The target is a KaiB domain-containing protein from Geomonas.

Target sequence: MRDNDNTRSAQKNKRLTGTGTTRPPFDCATYDFRLFVSGMTPNSLRAIENIRAFCKEHLAGRYHLEIIDIYQQPLCAKEYQIVAVPTLVKQTPPPARRFIGDLSHTDRLLSGLGVSCSR

Starting minibinder sequence: QDKNRYSYTDKKKGRIYINKKKLEEEINGPLDPDFIADIALLQLIRAFGVTKNLKKIREMLLKEVKELQKKGEGVKISKEGVFFWIPIKEEFLQ

The two are predicted to dock like this:
Amino acid sequence: MRDNDNTRSAQKNKRLTGTGTTRPPFDCATYDFRLFVSGMTPNSLRAIENIRAFCKEHLAGRYHLEIIDIYQQPLCAKEYQIVAVPTLVKQTPPPARRFIGDLSHTDRLLSGLGVSCSR
Amino acid sequence: QDKNRYSYTDKKKGRIYINKKKLEEEINGPLDPDFIADIALLQLIRAFGVTKNLKKIREMLLKEVKELQKKGEGVKISKEGVFFWIPIKEEFLQ
Repeated sequence: MRDNDNTRSAQKNKRLTGTGTTRPPFDCATYDFRLFVSGMTPNSLRAIENIRAFCKEHLAGRYHLEIIDIYQQPLCAKEYQIVAVPTLVKQTPPPARRFIGDLSHTDRLLSGLGVSCSR
Repeated sequence: QDKNRYSYTDKKKGRIYINKKKLEEEINGPLDPDFIADIALLQLIRAFGVTKNLKKIREMLLKEVKELQKKGEGVKISKEGVFFWIPIKEEFLQ
């Protein structure tokens, strides 16, 4: 049965996928996020909770999340041109995207990130 | 360009402008005073290089935002939208 693992990879029999085009590489992309917050303020706490729940629900095993507190690293906010907190920045996969607010609207995150490998 | 879409600083008038309507659309909800204070703080960091006493400055900004909203002050209507503005006080630039 271990030969099936290579068969999944070798599903490069692209002409036989049935979809007409293959999407496997971007379906399982790893997402790199930075979440800019202002300490433990209510909006920042909600954003942390919401992005952690989002990643667990939709991106399990496919993300890296860095949380940047502007009280500790104010010049990082300037470097990344952050105009509001909380703000989630997706650096990878391209294109880079930004989401302002407490990230409470999961449908907007899904659509804005283009997540196709929901689990 | 995108950095001025939601907020900007007018150094001549000594004001921070926040596009309330655009931000409420972006977050799909009302813009609470804490959110406004954090935007103003970021403007001070970006426009003036403020990096110290940030929690104290944020507390002062929050008080100012609440006072302005209570009085119905700090509103600018223009062809670019409806803005909330906060005067830049010297104590914010420590």

All structures and binding effects here are computational predictions, with no experimental measurement behind them.

## Variant 1

How does the starting binder respond to Leu23Phe, Asn28Gly and Ile39Val?

Result: Predicted affinity is higher, and this variant becomes the incumbent. In helix 1, Leu23 only grazes target Ile100, whereas the larger Phe23 lies against Val83, Ala84 and Ile100. Gly28 gives up loop packing on target His105 and Arg108, and Val39 still meets target Ala84. Fuller coverage of the hydrophobic patch is a plausible cause, though no change is isolated.

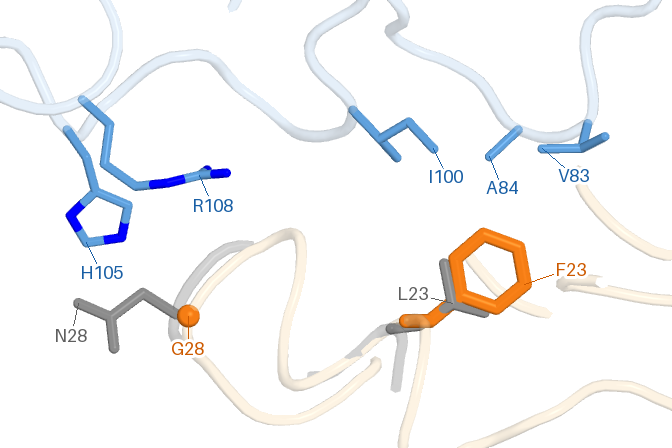
Leu23Phe and Asn28Gly near target Val83, Ala84, Ile100, His105 and Arg108, with old side chains gray, new ones orange and target residues blue. Throughout, dashed lines are the polar contacts of just the one model drawn; the text goes by what most predictions agree on, which may be fewer bonds.

## Variant 2

What do Glu26Leu and Arg58Lys do to the incumbent?

Result: Predicted affinity is about the same, so the incumbent stays. Leu26 keeps the contact with target Ile100 but loses the backbone hydrogen bond to Arg108, and binder Tyr6 and Phe23 slip off Ile100. In helix 3, Lys58 rests more fully on target Tyr71 than arginine does, which may compensate.

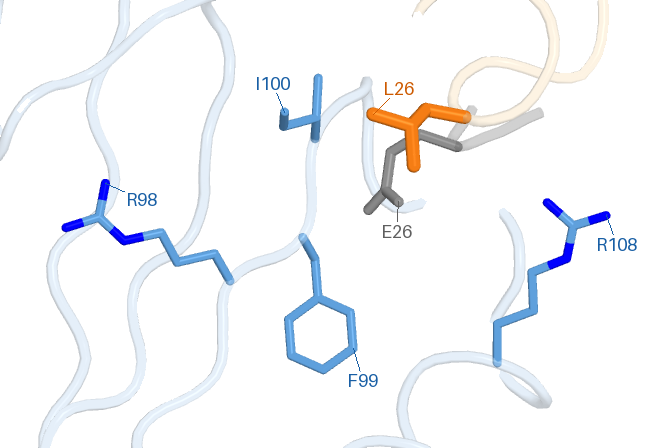
Glu26Leu beside target Arg98, Phe99, Ile100 and Arg108.

## Variant 3

Do Lys55Glu and Met60Leu, both in helix 3, make a difference?

Result: The variant ties with the incumbent in silico and is not kept. Glu55 leans on target Tyr71 as lysine does, suggesting that the contact relies on the side chain's carbon stem more than its charge. Neither residue at binder position 60 steadily touches the target.

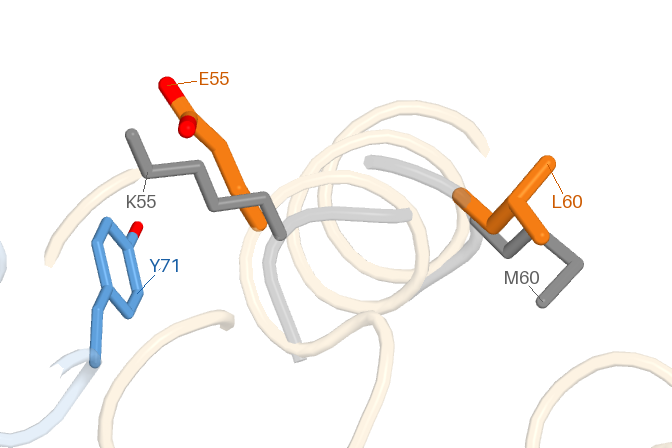
Lys55Glu and Met60Leu, with target Tyr71.

## Variant 4

What follows from Tyr6Asn, Glu26Gln and Lys55Ile?

Result: Predicted affinity is far lower. The binder docks differently, with Gln26 now at target Gln72 and Pro74, and Ile55 at target Pro42 and Leu45. In its loop, Asn6 makes no lasting contact, whereas tyrosine covers target Val83 and Ile100. Losing that ring may help unseat the binder.

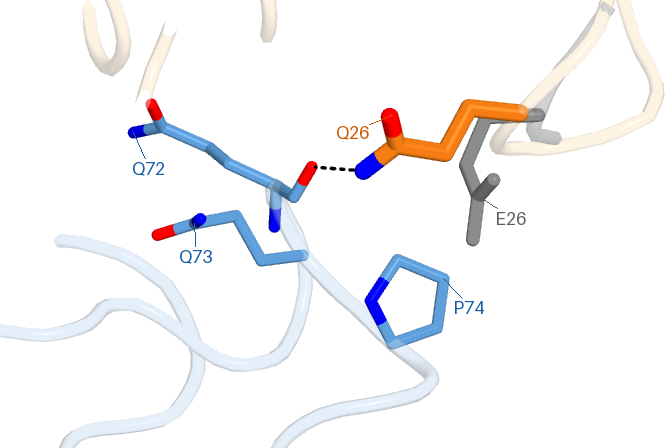
Glu26Gln near target Gln72, Gln73 and Pro74, with the old binder laid onto the new pose.

## Variant 5

How do Glu26Asp, Phe35Met and Asp38Asn fare together?

Result: Predicted affinity is essentially unchanged, and the incumbent remains. Asp26 keeps the backbone hydrogen bond to target Arg108 but leaves Ile100. In helix 2, Met35 trades target Ala84 and Ile100 for Asn43 and Val85. Asn38 preserves the hydrogen bond to target Ser38 and adds one to the Val85 backbone. Gains and losses appear to balance.

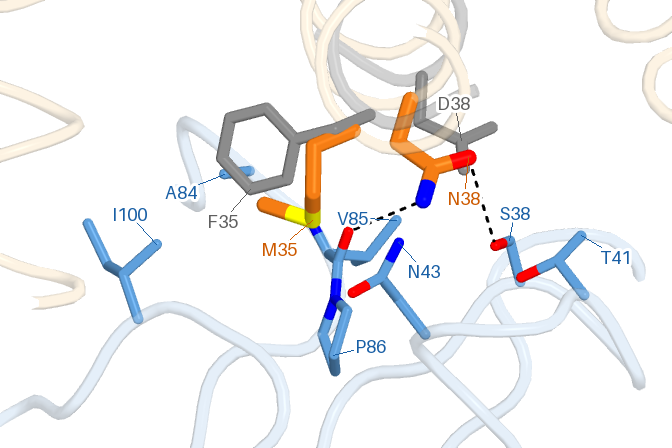
Phe35Met and Asp38Asn among target Ser38, Thr41, Asn43, Ala84, Val85 and Ile100.

## Variant 6

What is the effect of Glu26Lys with Lys55Asn?

Result: This pair underperforms badly in silico. The binder adopts another pose, in which Lys26 hydrogen-bonds to the backbone of target Gln72 and Asn55 moves from target Tyr71 to Pro42 and Leu45. A positive charge may be unwelcome near target Arg108, but the loss of the long stem at binder position 55 could also matter.

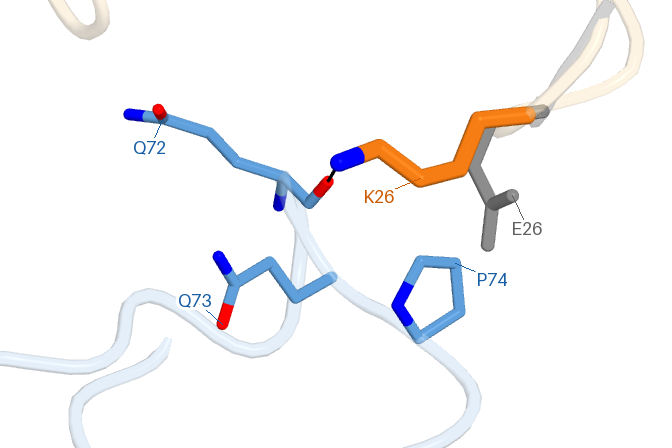
Glu26Lys near target Gln72, Gln73 and Pro74, with the old binder laid onto the new pose.

## Variant 7

Where do Asp38Glu, Thr51Gln and Lys55Glu leave the design?

Result: Its predicted affinity is lower. The contacts do not explain this: Glu38 keeps target Ser38 and Val85 and adds a hydrogen bond to Tyr71, while Gln51 stays on target Pro74 and Leu75. Since Lys55Glu is tolerated in variant 3, the longer side chains at binder positions 38 and 51 are the likelier causes.

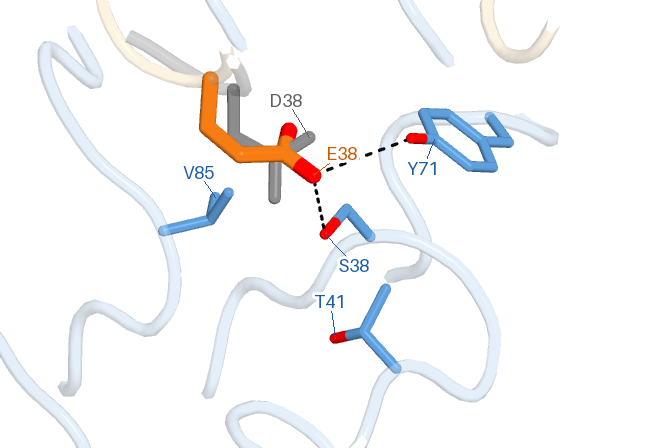
Asp38Glu with target Ser38, Thr41, Tyr71 and Val85.

## Variant 8

What happens with Glu26Asn and Leu42Ser?

Result: Predicted affinity is much lower. Binder Leu42, in helix 2, nestles among target Ile70, Ile82, Val83 and Ala84, and the small, polar serine scarcely reaches this hydrophobic surface. Asn26 keeps the same backbone hydrogen bond as the tolerated Asp26, which points to the missing leucine as the main cost.

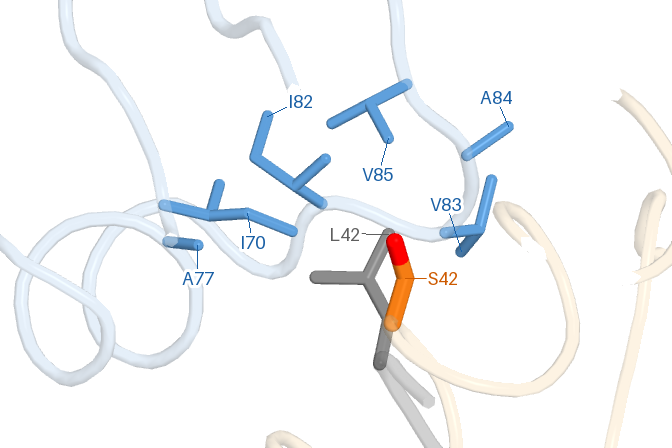
Leu42Ser facing target Ile70, Ile82, Val83, Ala84 and Val85.

## Variant 9

How does the combination of Tyr6Arg, Leu54Met and Arg58Leu compare?

Result: It underperforms the incumbent by a wide margin in silico. Arg6 holds target Val83 but not Ile100. In helix 3, Met54 keeps leucine's partners, target Tyr71 and Pro74, and Leu58 only brushes Tyr71. A charged side chain probably suits the hydrophobic patch less than tyrosine does, though these modest contact differences hardly explain so large a drop.

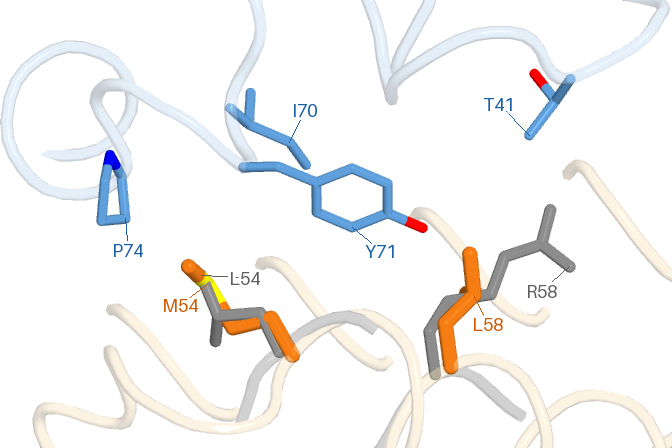
Leu54Met and Arg58Leu near target Thr41, Ile70, Tyr71 and Pro74.

## Variant 10

What comes of pairing Ile27Glu with Leu42Ala?

Result: Predicted affinity is far lower, and the binder cannot be placed reliably. Glutamate puts a charge where Ile27, in helix 1, covers target Ile100. Alanine removes most of the side chain that fills the site around target Ile70 and Ile82. Either loss of hydrophobic contact could be responsible.

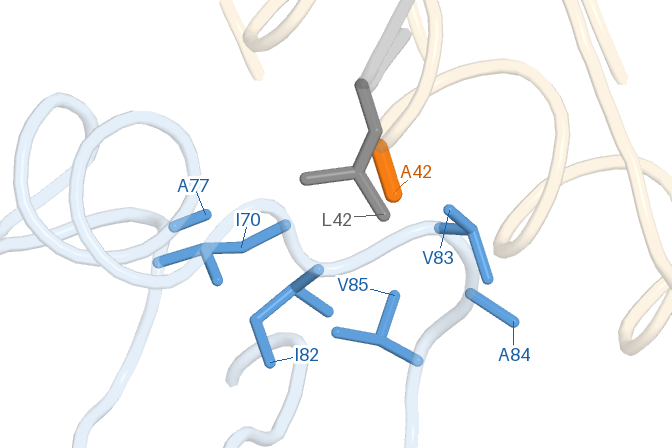
Leu42Ala with target Ile70, Ile82, Val83, Ala84 and Val85.

## Variant 11

What do Tyr6Gln, Glu26Ser and Arg58Pro bring?

Result: They bring a much lower predicted affinity. Gln6 only skims target Val83 and Ile100, and Ser26 loses the backbone hydrogen bond to target Arg108. Pro58 touches target Tyr71, but proline may distort helix 3. That would fit binder Ile45 and Thr51 losing contact with target Pro74 and Leu75, respectively.

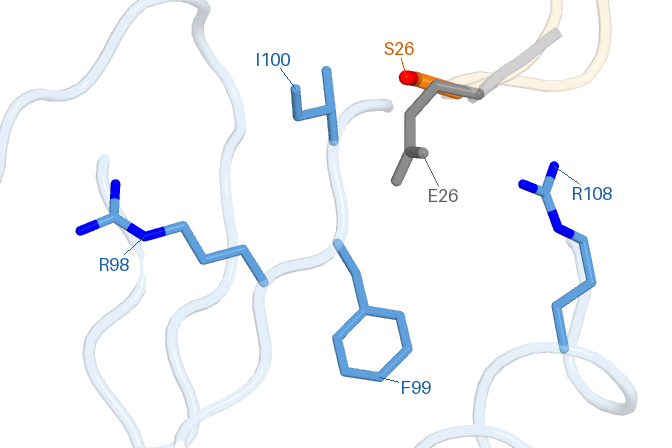
Glu26Ser beside target Arg98, Phe99, Ile100 and Arg108.

## Variant 12

How does the binder take Phe23His and Leu54Phe?

Result: The variant heavily underperforms in silico. The pose shifts: His23 leaves target Val83, Ala84 and Ile100, while Phe54 leaves target Tyr71 and Pro74 for Leu45. Binder Asp38 also loses its partners. Histidine may be too polar for the first site, or phenylalanine too bulky for the second.

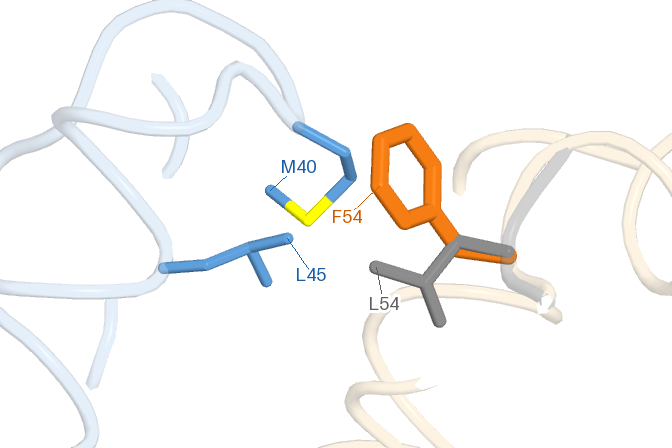
Leu54Phe near target Met40 and Leu45, with the old binder laid onto the new pose.

## Variant 13

What is predicted for Ile45Asp, Leu54Tyr and Arg58Asn?

Result: Predicted affinity is considerably lower. Binder Ile45, in helix 2, and Leu54 both press on target Pro74, and neither replacement does. Tyr54 retains target Tyr71, but binder Lys55 loses it, and Asn58 only grazes target Thr41. Uncovering the nonpolar proline ring and placing a charge nearby is a likely cost.

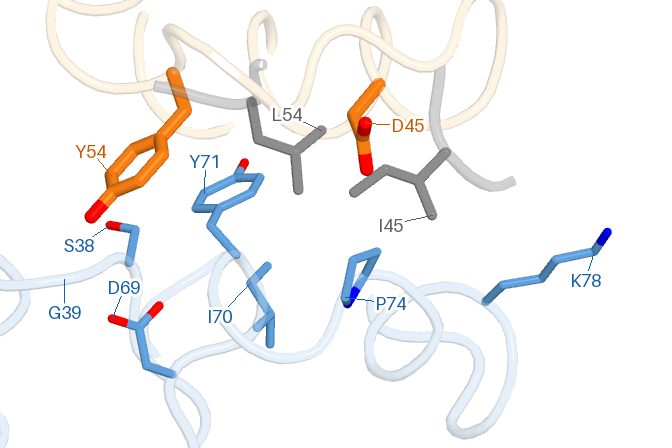
Leu54Tyr and Ile45Asp near target Ile70, Tyr71, Pro74 and Lys78.

## Variant 14

How do Glu26Phe, Val39Thr and Leu42Phe perform?

Result: They underperform markedly in silico, despite new contacts. Phe26 adds target Phe99, and Thr39 hydrogen-bonds to the backbone of target Val85. Phe42 reaches target Ala77 and Val85 but gives up Val83 and Ala84. Alongside the serine and alanine variants, this suggests that the site needs leucine's shape as well as its hydrophobicity.

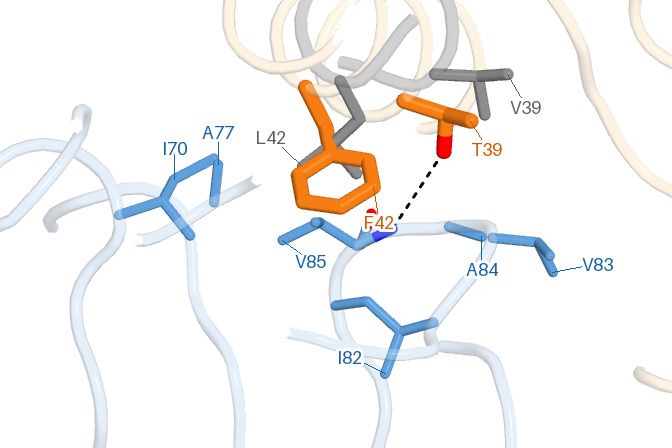
Leu42Phe and Val39Thr among target Ile70, Ala77, Ile82, Val83, Ala84 and Val85.

## Variant 15

What changes with Glu26Ile, Phe35Leu and Lys55His?

Result: The variant's predicted affinity is far lower. Ile26 and His55 keep their predecessors' contacts, but Leu35 only brushes the target where phenylalanine covers Ala84 and Ile100. Binder Tyr6 also loses target Ile100. Unlike the tolerated Met35, leucine finds no firm alternative contact, which may account for part of the drop.

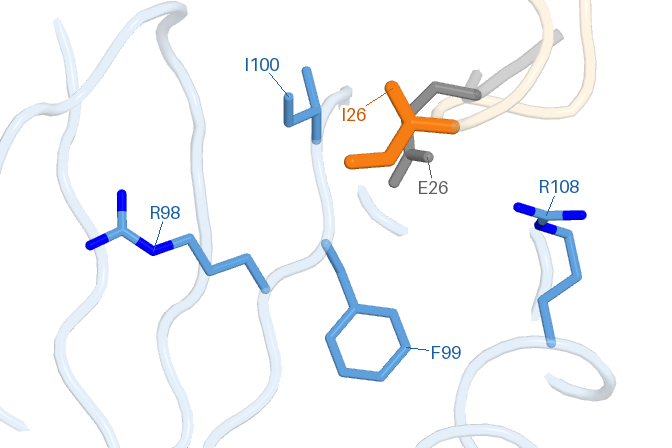
Glu26Ile beside target Arg98, Phe99, Ile100 and Arg108.

## Variant 16

What is the outcome of Glu26Ala plus Trp85Phe?

Result: In silico, the pair underperforms severely. The binder settles elsewhere, with Ala26 on target Pro74 instead of Ile100 and Arg108. Binder position 85, in strand 4, has no steady target contact with either residue. Any effect there is presumably through the binder's fold and cannot be separated from the loss of glutamate.

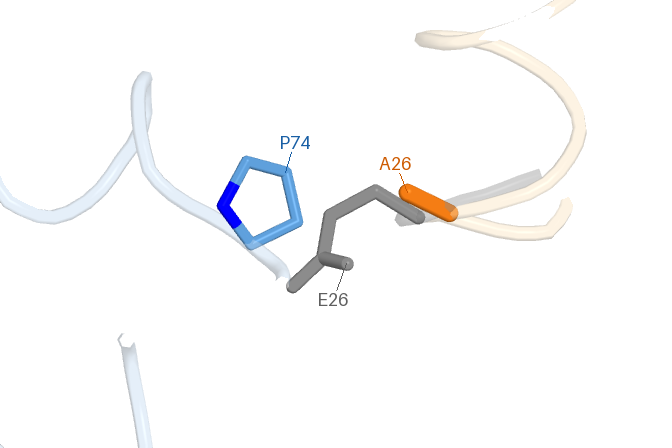
Glu26Ala near target Pro74, with the old binder laid onto the new pose.

## Variant 17

What do Arg46Tyr and Arg58Asn do together?

Result: Predicted affinity is higher, making this the new incumbent. Binder Arg46, in helix 2, makes only glancing contacts. Tyr46 lies against target Ala77, Lys78 and Ile82 and hydrogen-bonds to the backbone of Ala77 and Ile82. Asn58 rests on target Tyr71 and hydrogen-bonds to it, and binder Asp32 gains a salt bridge with target Arg46.

Tyrosine plausibly suits its site by combining a ring with a hydroxyl and removing a positive charge near target Lys78. Asn58 lacks the Tyr71 bond in variant 13, so its value may depend on its neighbours. Neither change is tested alone.

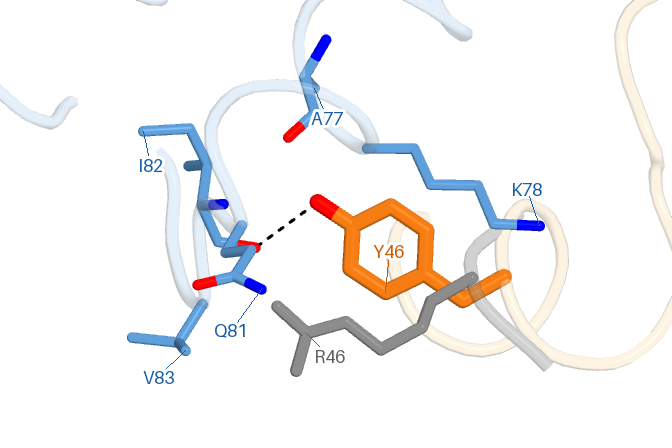
Arg46Tyr against target Ala77, Lys78, Gln81, Ile82 and Val83.

## Variant 18

How do Asp38Ile and Lys55Phe affect the incumbent?

Result: Predicted affinity is much lower, and no dependable pose emerges. Isoleucine cannot make the side-chain hydrogen bond to target Ser38 that aspartate and asparagine provide. Phenylalanine puts a rigid ring where flexible Lys55 lies along target Tyr71. Either could disrupt docking.

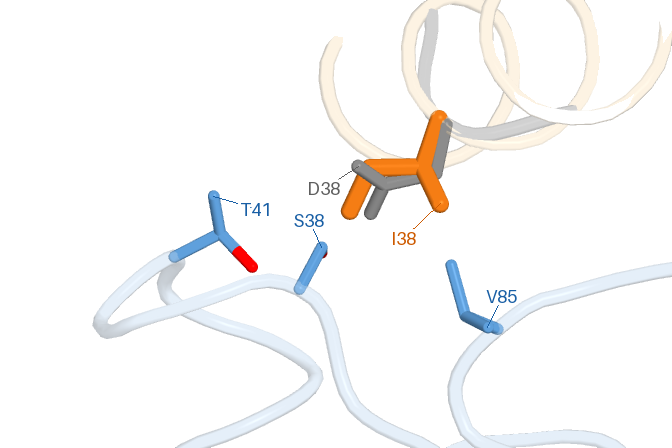
Asp38Ile near target Ser38, Thr41 and Val85, with the variant laid onto the earlier design's pose.

## What the target wants

The best design is variant 17, carrying Leu23Phe, Asn28Gly, Ile39Val, Arg46Tyr and Arg58Asn. It far outperforms the start in silico, and its interface is predicted with confidence.

Final sequence: QDKNRYSYTDKKKGRIYINKKKFEEEIGGPLDPDFIADVALLQLIYAFGVTKNLKKINEMLLKEVKELQKKGEGVKISKEGVFFWIPIKEEFLQ

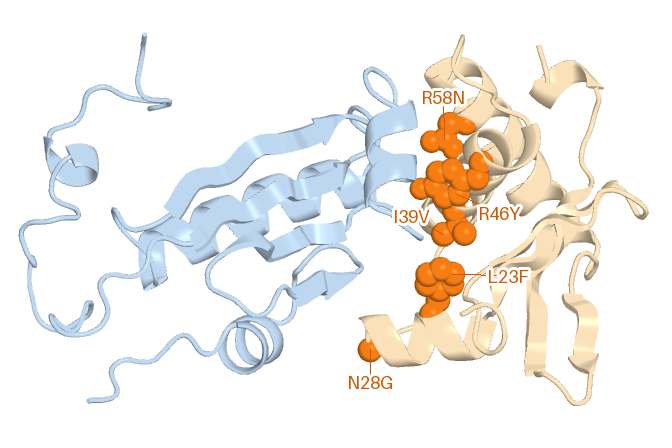
The final complex, with the target pale blue, the binder pale orange and side chains that differ from the start as orange spheres.

The predictions favor broad hydrophobic coverage of target Val83, Ala84 and Ile100, shared among binder Tyr6, Phe23, Ile27, Phe35 and Val39. They favor leucine at binder position 42, against target Ile70 and Ile82, and the aliphatic Ile45 and Leu54 over target Pro74.

Around this core, they favor well-placed hydrogen bonds: binder Tyr46 to the target backbone at Ala77 and Ile82, Asn58 to target Tyr71, and a short Asp or Asn at binder position 38 to target Ser38. Long, flexible Lys or Glu suits binder position 55. Position 26 accepts Glu, Asp or Leu in the combinations tried.

Because the changes come in groups, the cautions are inferences. The predictions argue against replacing binder Tyr6 or Phe23 with more polar residues, shrinking or enlarging Leu42, putting aromatic rings at binder positions 54 or 55, and placing charges on the hydrophobic surfaces at target Pro74 and Ile100.